# Mutating a nanobody against a DUF86 domain-containing protein

The starting design was a 114-residue nanobody (VHH) modelled against a largely helical surface of a DUF86 domain-containing protein. All structures and binding changes here were predicted by computation, and none was observed experimentally.

Target sequence: MAQLSAYSEDLYELVAALDDRGVLRSGEREAWEEGIDDADEISELRTTEEALHKAMLNREGVTEVVSKHTAERTQAFV

Starting design: QVQLVESGGGLVQAGGSLRLSCAASGSTSRIILMGWYRQAPGKQRELVAAIFSGGSIIYADSVKGRFTLSRDNAKNTVYLQMNSLKPEDTAVYYCNVLQGRDYWGQGTQVTVSS

Backbone model:
């Protein structure tokens, strides 16, 4: 199994958690999912994740979601 | 390899407008995302606006309604129309292309005086 699939699923879960918490604006979930779907390499997913974090900077609720997600999913990449 | 050519920065009075452009050339297949980041002195680089391959566009909250990103698909070029500029928009603006890895422009200074 490639690390790409596991990382892709992890990013999908992060985007879903942000959406569920109300952090995302209308249409943003679909945009980020499009970016995740288009990624063919780990480096593309990492830069997509970086872009996501920078786009969410200072939005209410983002720190809580990101902190929880990071703690729960750190092992997914082993 | 991808080469990025940025233009359009400069000095402008508060309330004014600027239009940035960024053209990508070279091996430009499979561009996932094109857009703009900015970095003010002593702050982290932040995403300003980006357009995904399918046409979806995202904006930072601080610029939404004032900045408009557009793309010319035939030229692999994005434009950032910046209206109602504020002193807090002062930063170096970087074009960014995500394609296998990050590609970055050299940066263009935007300075908004009060």
């Amino acid at each position: 199994m490639a690390q790409l699939s596991a990382y892709s699923e992890d990013l999908y879960e992060l985007v879903a958690a942000l959406d569920d918490r109300g952090v995302l604006r209308s249409g943003e979930r679909e945009a980020w999912e499009e970016g995740i779907d288009d990624a063919d390499e780990i480096s593309e997913l990492r830069t997509t994740e970086e872009a996501l974090h920078k786009a969410m900077l200072n939005r209410e609720g983002v720190t809580e979601v990101v902190s929880k997600h990071t703690a729960e999913r750190t092992q997914a990449f082993v | 390899q991808v080469q990025l050519v940025e233009s359009g920065g400069g000095l402008v009075q508060a309330g004014g407008s600027l239009r940035l452009s960024c053209a990508a050339s070279g091996s430009t297949s499979r561009i996932i995302l094109m857009g703009w980041y900015r970095q003010a002195p002593g702050k982290q680089r932040e995403l300003v606006a980006a357009i995904f391959s399918g046409g979806s566009i995202i904006y930072a909250d601080s610029v939404k309604g004032r900045f408009t990103l557009s793309r010319d698909n035939a030229k692999n070029t994005v434009y950032l129309q910046m209206n109602s500029l504020k002193p807090e928009d002062t930063a170096v603006y970087y074009c960014n292309v995500l394609q296998g890895r990050d590609y970055w422009g050299q940066g263009t200074q935007v300075t908004v005086s009060s």

Residues are numbered sequentially along each chain, not by an antibody scheme. In CDR2, F52 lay against target A31, W32 and G35, and I58 against E28 and W32. S53 hydrogen-bonded to target D38, while S56 and the G54 backbone bonded to E34. In CDR1, R30 formed a salt bridge with target D40, and I32 rested on D38, A39 and E44.

In CDR3, L98 covered target T47 and T48, the G100 backbone bonded to S43 and E44, and D102 sat on T47, near the like-charged E50. Framework residues Y37, L47 and D61 met target K54, A55 and R25, respectively.

Each mutant was built on and compared with the reference, meaning the best design up to that point.

## F52R

The F52R mutant, altered in CDR2, was predicted to bind far less strongly than the reference. The phenylalanine had covered target A31, W32 and G35, and with arginine no reliable pose emerged. This nonpolar patch probably suits a flat ring better than a flexible, charged chain, despite the acids around it.

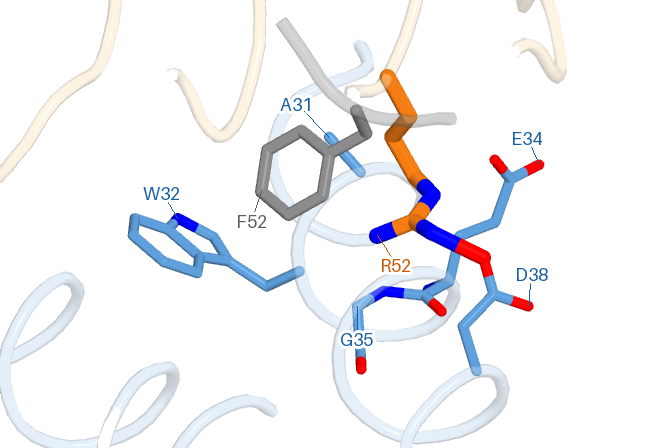
F52R beside target A31, W32, E34, G35 and D38, with the old side chain gray, the new one orange and target residues blue. In every panel, a dashed line is a polar contact in that particular model; the description keeps to bonds found in a majority of the models.

## S53Y

The neighboring mutation S53Y was predicted to leave the binder less able to bind the target. The serine had hydrogen-bonded to target D38, whereas the mutant could not be placed with confidence. Tyrosine also carries a hydroxyl, but its rigid ring may hold that group too far out for the same bond.

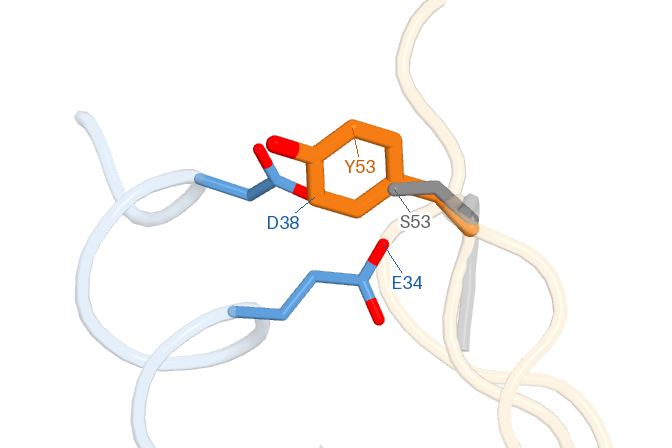
S53Y laid onto the earlier design's pose, near target E34 and D38.

## G54R+L98G

For the binder carrying G54R+L98G, predicted association was favored over the reference. In CDR2, G54 had offered a backbone bond to target E34, while R54 lay along E34 and formed a salt bridge with D38. In CDR3, glycine gave up the leucine's hold on target T47 and T48 and only grazed T47. Binder I58 also reached target A31, and the Y59 backbone bonded to target R59.

A positive charge among these acids is a plausible source of the gain, though the mutations were not separated. Both were carried forward.

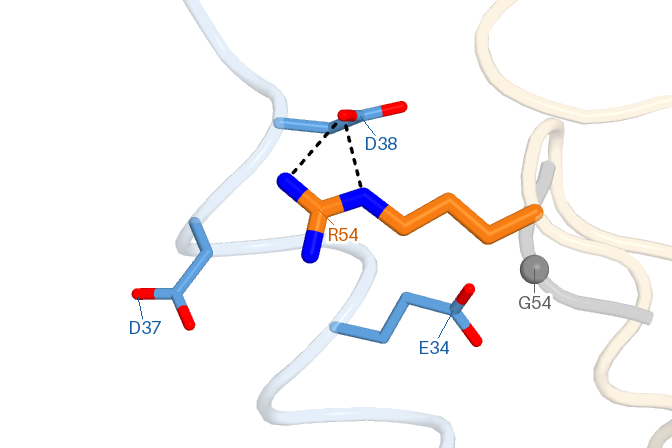
G54R with target E34, D37 and D38.

## R54D+G98I

Under R54D+G98I, predicted affinity fell sharply. R54 had engaged target E34 and D38, and G98 had only brushed T47. The mutant had no dependable pose in which to judge the new side chains. Aspartate would be expected to repel those acids, but a contribution from the isoleucine could not be excluded.

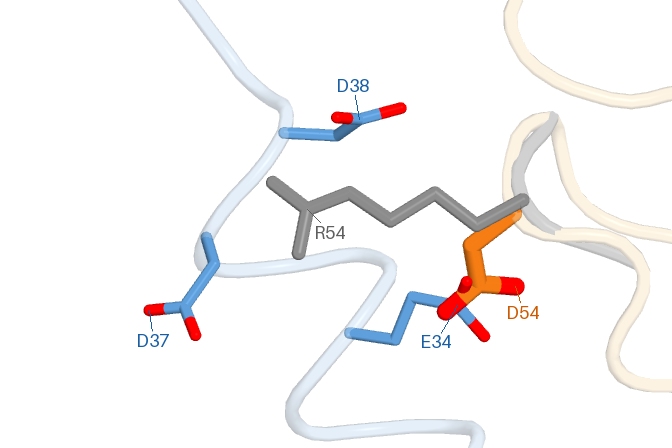
R54D laid onto the earlier design's pose, among target E34, D37 and D38.

## L33F+G98V

The L33F+G98V mutant was predicted to bind more strongly than the reference. In CDR1, L33 had only skimmed target A51, and F33 made no consistent contact. V98 rested against target T47, which glycine had hardly reached.

Binder R30 and I32 settled onto target D40 and D38, respectively, while the I58 contact with A31 and the backbone bonds from Y59 to target R59 and G100 to T47 disappeared. Valine may have filled a gap beside the threonine methyl group, although neither mutation could be credited alone. Both were kept.

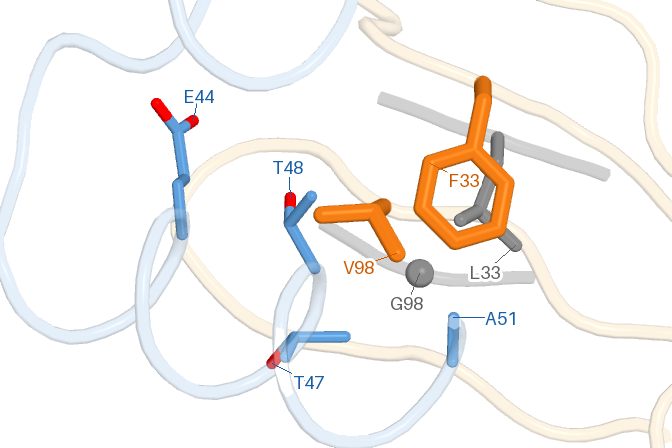
G98V and L33F with target E44, T47, T48 and A51.

## F52N+D102E

F52N+D102E was predicted to make the binder less capable of binding, and the pose changed. N52 left the ring's site on target A31, W32 and G35, hydrogen-bonding to the side chain and backbone of E34 and touching D38. In CDR3, D102 had grazed target T47, whereas E102 lay on A55, near the like-charged E28. The new polar bonds apparently did not offset the lost aromatic packing, the charge repulsion, or both.

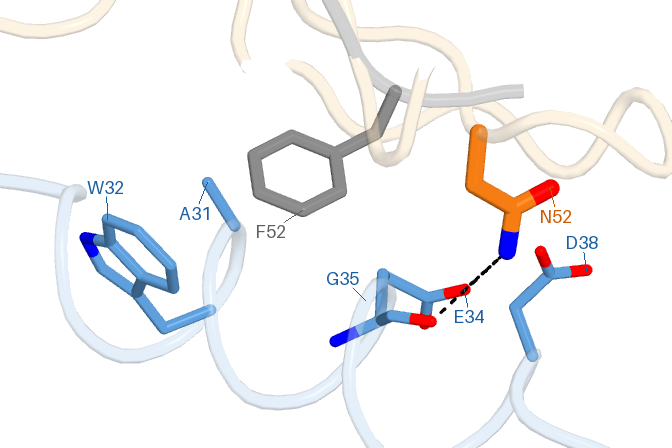
F52N with target A31, W32, E34, G35 and D38.

## R30S+G100F

With R30S+G100F, predicted association was strongly disfavored relative to the reference, and no trustworthy pose was found. R30 had formed salt bridges with target D40 and E44, and G100 had lightly touched S43 and E44. Serine removed a charge, while phenylalanine put a bulky nonpolar ring beside a polar surface. Either could have contributed.

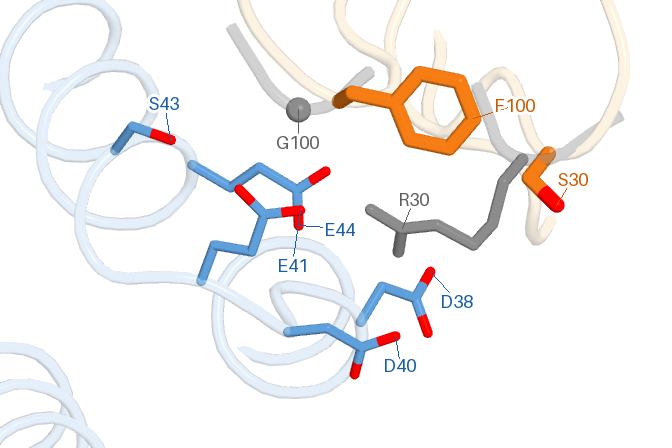
R30S and G100F laid onto the earlier design's pose, with target D38, D40, E41, S43 and E44.

## R30S+R54D

Under R30S+R54D, computed affinity dropped steeply. In the reference, R30 paired with target D40 and E44, and R54 with D37 and D38. The mutant, which could not be docked convincingly, lost the first charge and reversed the second. That probably made it a poor match for this acidic stretch, though the share of each mutation was unresolved.

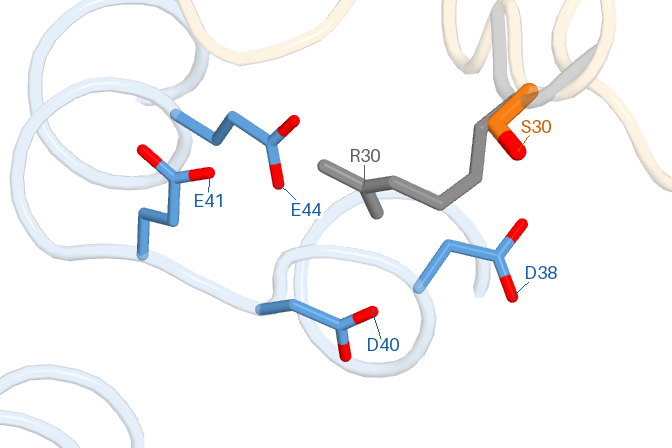
R30S laid onto the earlier design's pose, near target D38, D40, E41 and E44.

## G100K

The G100K mutant was predicted to bind more tightly than the reference. Where glycine had only skimmed target S43 and E44, lysine extended from CDR3 to lie against E41 and form a salt bridge with it. The binder's G55 backbone also gained a bond to target E34. A long, positive side chain appeared to suit this acidic loop, and K100 was carried forward.

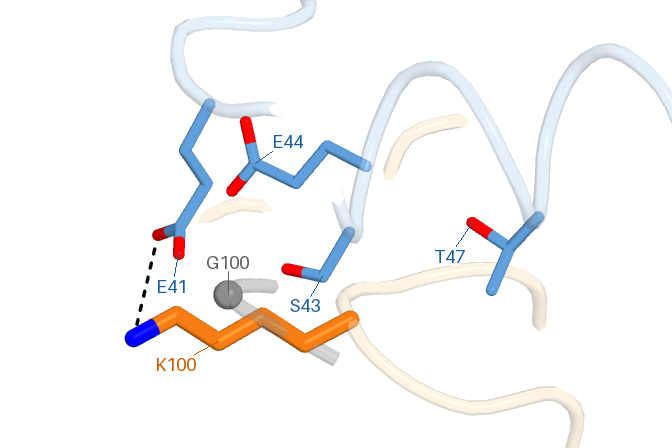
G100K with target E41, S43, E44 and T47.

## R54D

R54D alone was predicted to leave the binder far less able to bind. The arginine had lain on target E34, bonded to it through the backbone and paired with D38. With aspartate, the pose became unreliable. Charge reversal here was thus enough for a large loss, so the earlier double mutants containing it said little about G98I or R30S.

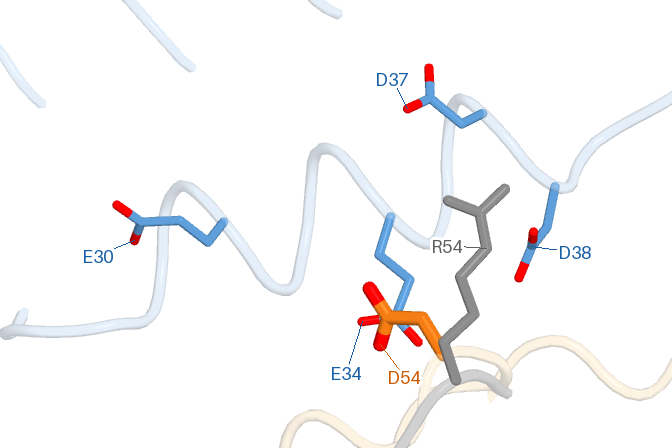
R54D laid onto the earlier design's pose, with target E30, E34, D37 and D38.

## R30Y+V98T

For the binder carrying R30Y+V98T, modelled association was much less favorable than for the reference. Y30 made no lasting contact, forfeiting the arginine's salt bridges to target D40 and E44 and its bond to the D38 backbone. T98 kept the valine's contact with target T47 but not with A51.

Binder I32 shifted from target D38 to E44, the G55 bond to E34 vanished, and D102 came near the like-charged E50. Threonine resembles valine in shape, so its polarity may have mattered, but the tyrosine could also have been responsible.

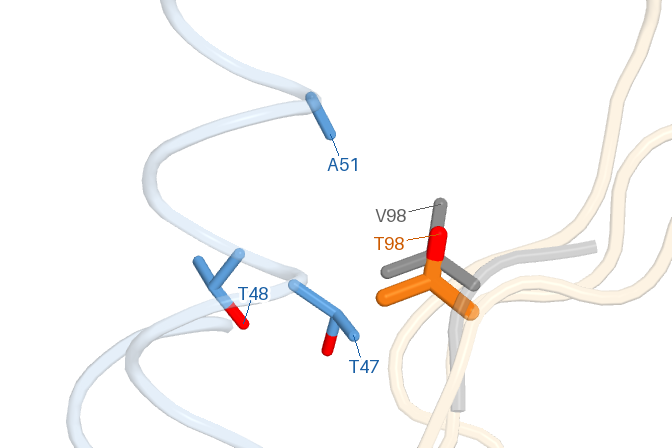
V98T with target T47, T48 and A51.

## R30V

Under R30V, predicted affinity held about steady. Valine kept none of the arginine's contacts with target D38, D40 and E44. Binder I32 moved from target D38 to E44, R54 gained packing on D37, and F33 left A51. The R30 salt bridges therefore seemed dispensable, perhaps because exposed charge pairs gain little over contact with water. The reference retained R30.

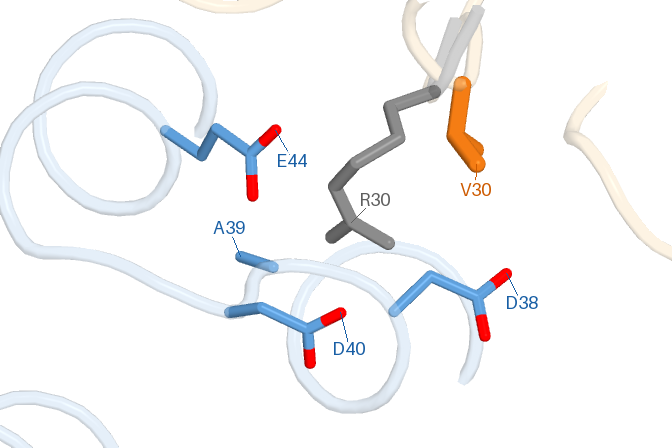
R30V with target D38, A39, D40 and E44.

## V98Q+K100N

The V98Q+K100N mutant was predicted to bind much more weakly than the reference. Q98 kept the contact with target A51 but lost T47. N100 gave up the lysine's salt bridge to target E41 and only brushed S43, E44 and T47. Binder W104 reached target K54, while D102 approached the like-charged E50. Losing nonpolar packing and a positive charge together may explain the size of the drop.

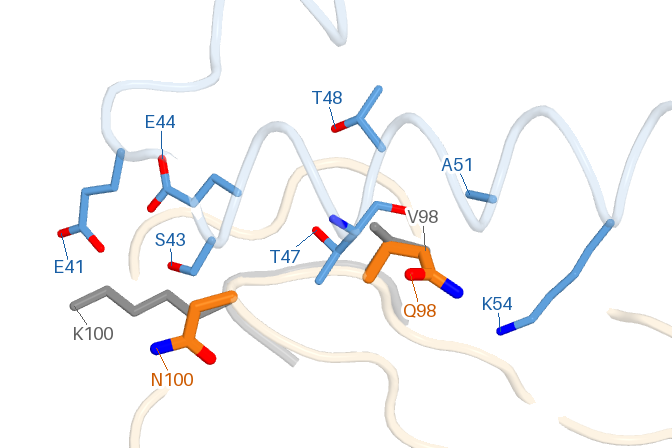
K100N and V98Q with target E41, S43, E44, T47, T48, A51 and K54.

## R54N

R54N was predicted to leave the binder much less able to engage the target. The arginine had contacted target E34 and D38, and the asparagine mutant yielded no credible pose. Because asparagine is neutral, repulsion could not be the whole explanation at this position. The charge and reach of arginine probably helped in their own right.

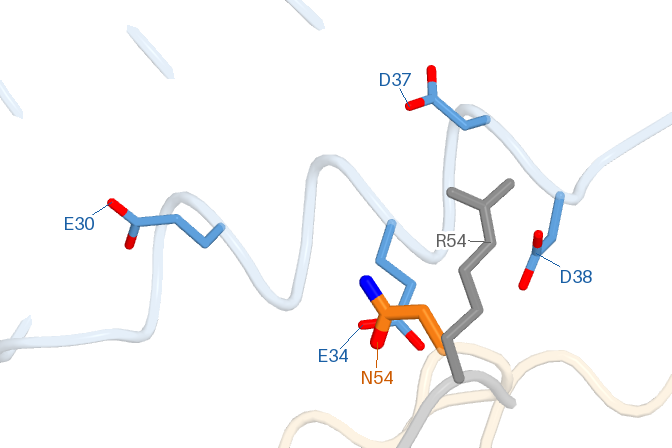
R54N laid onto the earlier design's pose, with target E30, E34, D37 and D38.

## F52Q

With F52Q, predicted association was heavily disfavored relative to the reference. The ring had rested on target A31, W32, E34 and G35, and without it the binder's placement was uncertain. Neutral glutamine fared poorly, as arginine had, suggesting that the site needs a broad nonpolar face.

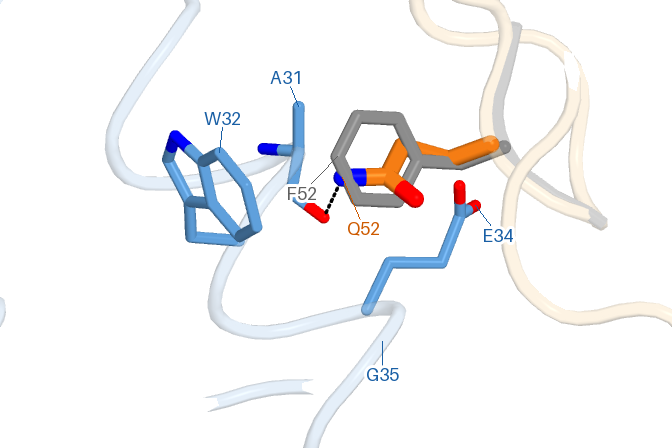
F52Q with target A31, W32, E34 and G35.

## S53R

Under S53R, predicted affinity was essentially unchanged. Arginine traded the serine's hydrogen bond to target D38 for packing against that residue, without a salt bridge. Binder R54 also packed against D38, while F52 and G55 lost their contacts with target E34. A flexible chain may fit here more easily than tyrosine did, but the extra charge brought no evident benefit. S53 stayed.

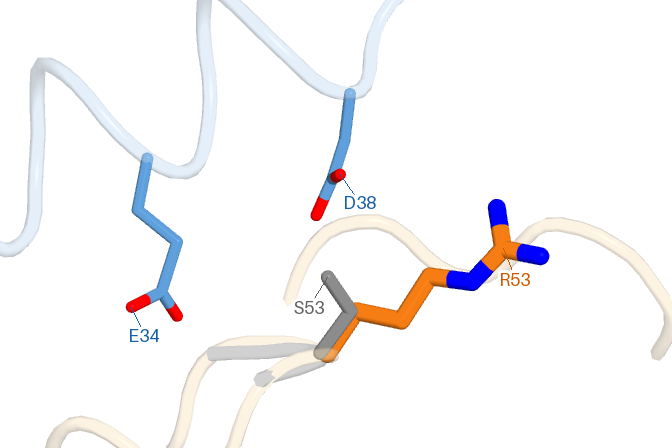
S53R with target E34 and D38.

## R54K

The R54K mutant was predicted to bind about as strongly as the reference. Lysine preserved the packing and backbone bond to target E34, and its salt bridge went to D37 instead of D38. Set against aspartate and asparagine, this suggested that a long, positive side chain mattered more than which acid it reached. R54 was retained.

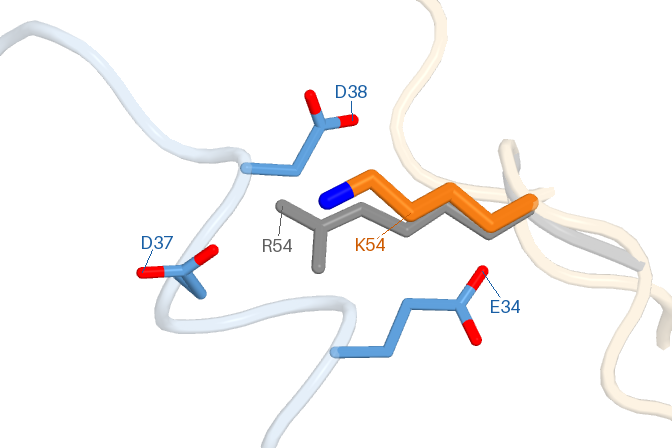
R54K with target E34, D37 and D38.

## F33I

F33I was predicted to leave the binder better able to bind the target. By this stage F33 touched target W32 and A51, and isoleucine kept only W32. Framework W104 gained contact with target K54, while K100 lost its packing and salt bridge with E41. These contacts did not clearly explain the gain, although the smaller side chain may have let the surfaces settle differently. I33 was kept.

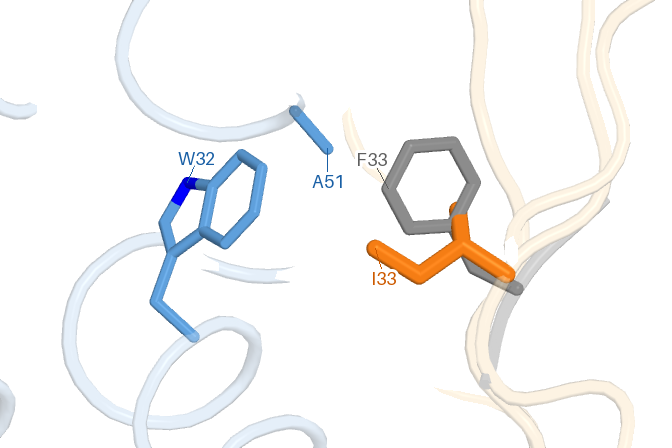
F33I with target W32 and A51.

## The final design

The F33I mutant was the best design overall. It differed from the start by L33I+G54R+L98V+G100K, had a confidently modelled interface and was predicted to bind far more strongly.

Final design: QVQLVESGGGLVQAGGSLRLSCAASGSTSRIIIMGWYRQAPGKQRELVAAIFSRGSIIYADSVKGRFTLSRDNAKNTVYLQMNSLKPEDTAVYYCNVVQKRDYWGQGTQVTVSS

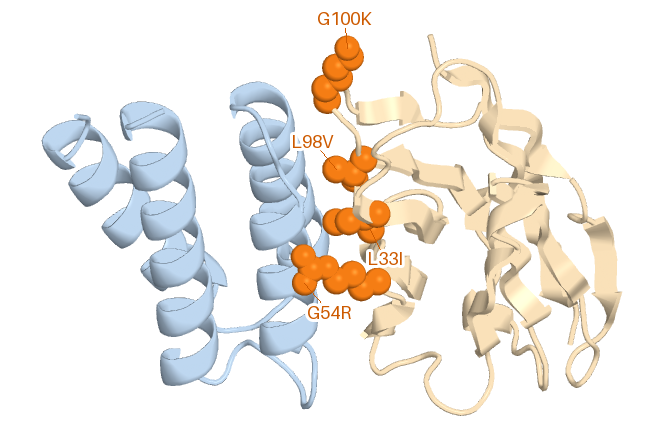
The whole final complex, with the target pale blue, the binder pale orange and side chains that differ from the start as orange spheres.

## What the target wants from a binder

The predictions favored an interface centered on CDR2, with phenylalanine at binder position 52 over target A31, W32 and G35, and arginine or lysine at 54 facing E34, D37 and D38. Serine or arginine served at 53, and isoleucine was preferred to phenylalanine at 33, beside target W32.

In CDR3, the best designs carried valine at 98 against target T47 and A51, though that position was never changed alone. Lysine was favored over glycine at 100, even though its salt bridge to target E41 did not persist. R30 contacted the target extensively, yet valine did about as well. Binder S56, I58 and the framework contacts supported the final pose but went untested.

The predictions argued against polar or charged replacements for F52, tyrosine at 53, and aspartate or asparagine at 54. Polar residues at 98, phenylalanine or asparagine at 100, serine or tyrosine at 30 and glutamate at 102 appeared only in weaker-ranked double mutants, so the case against them is less certain.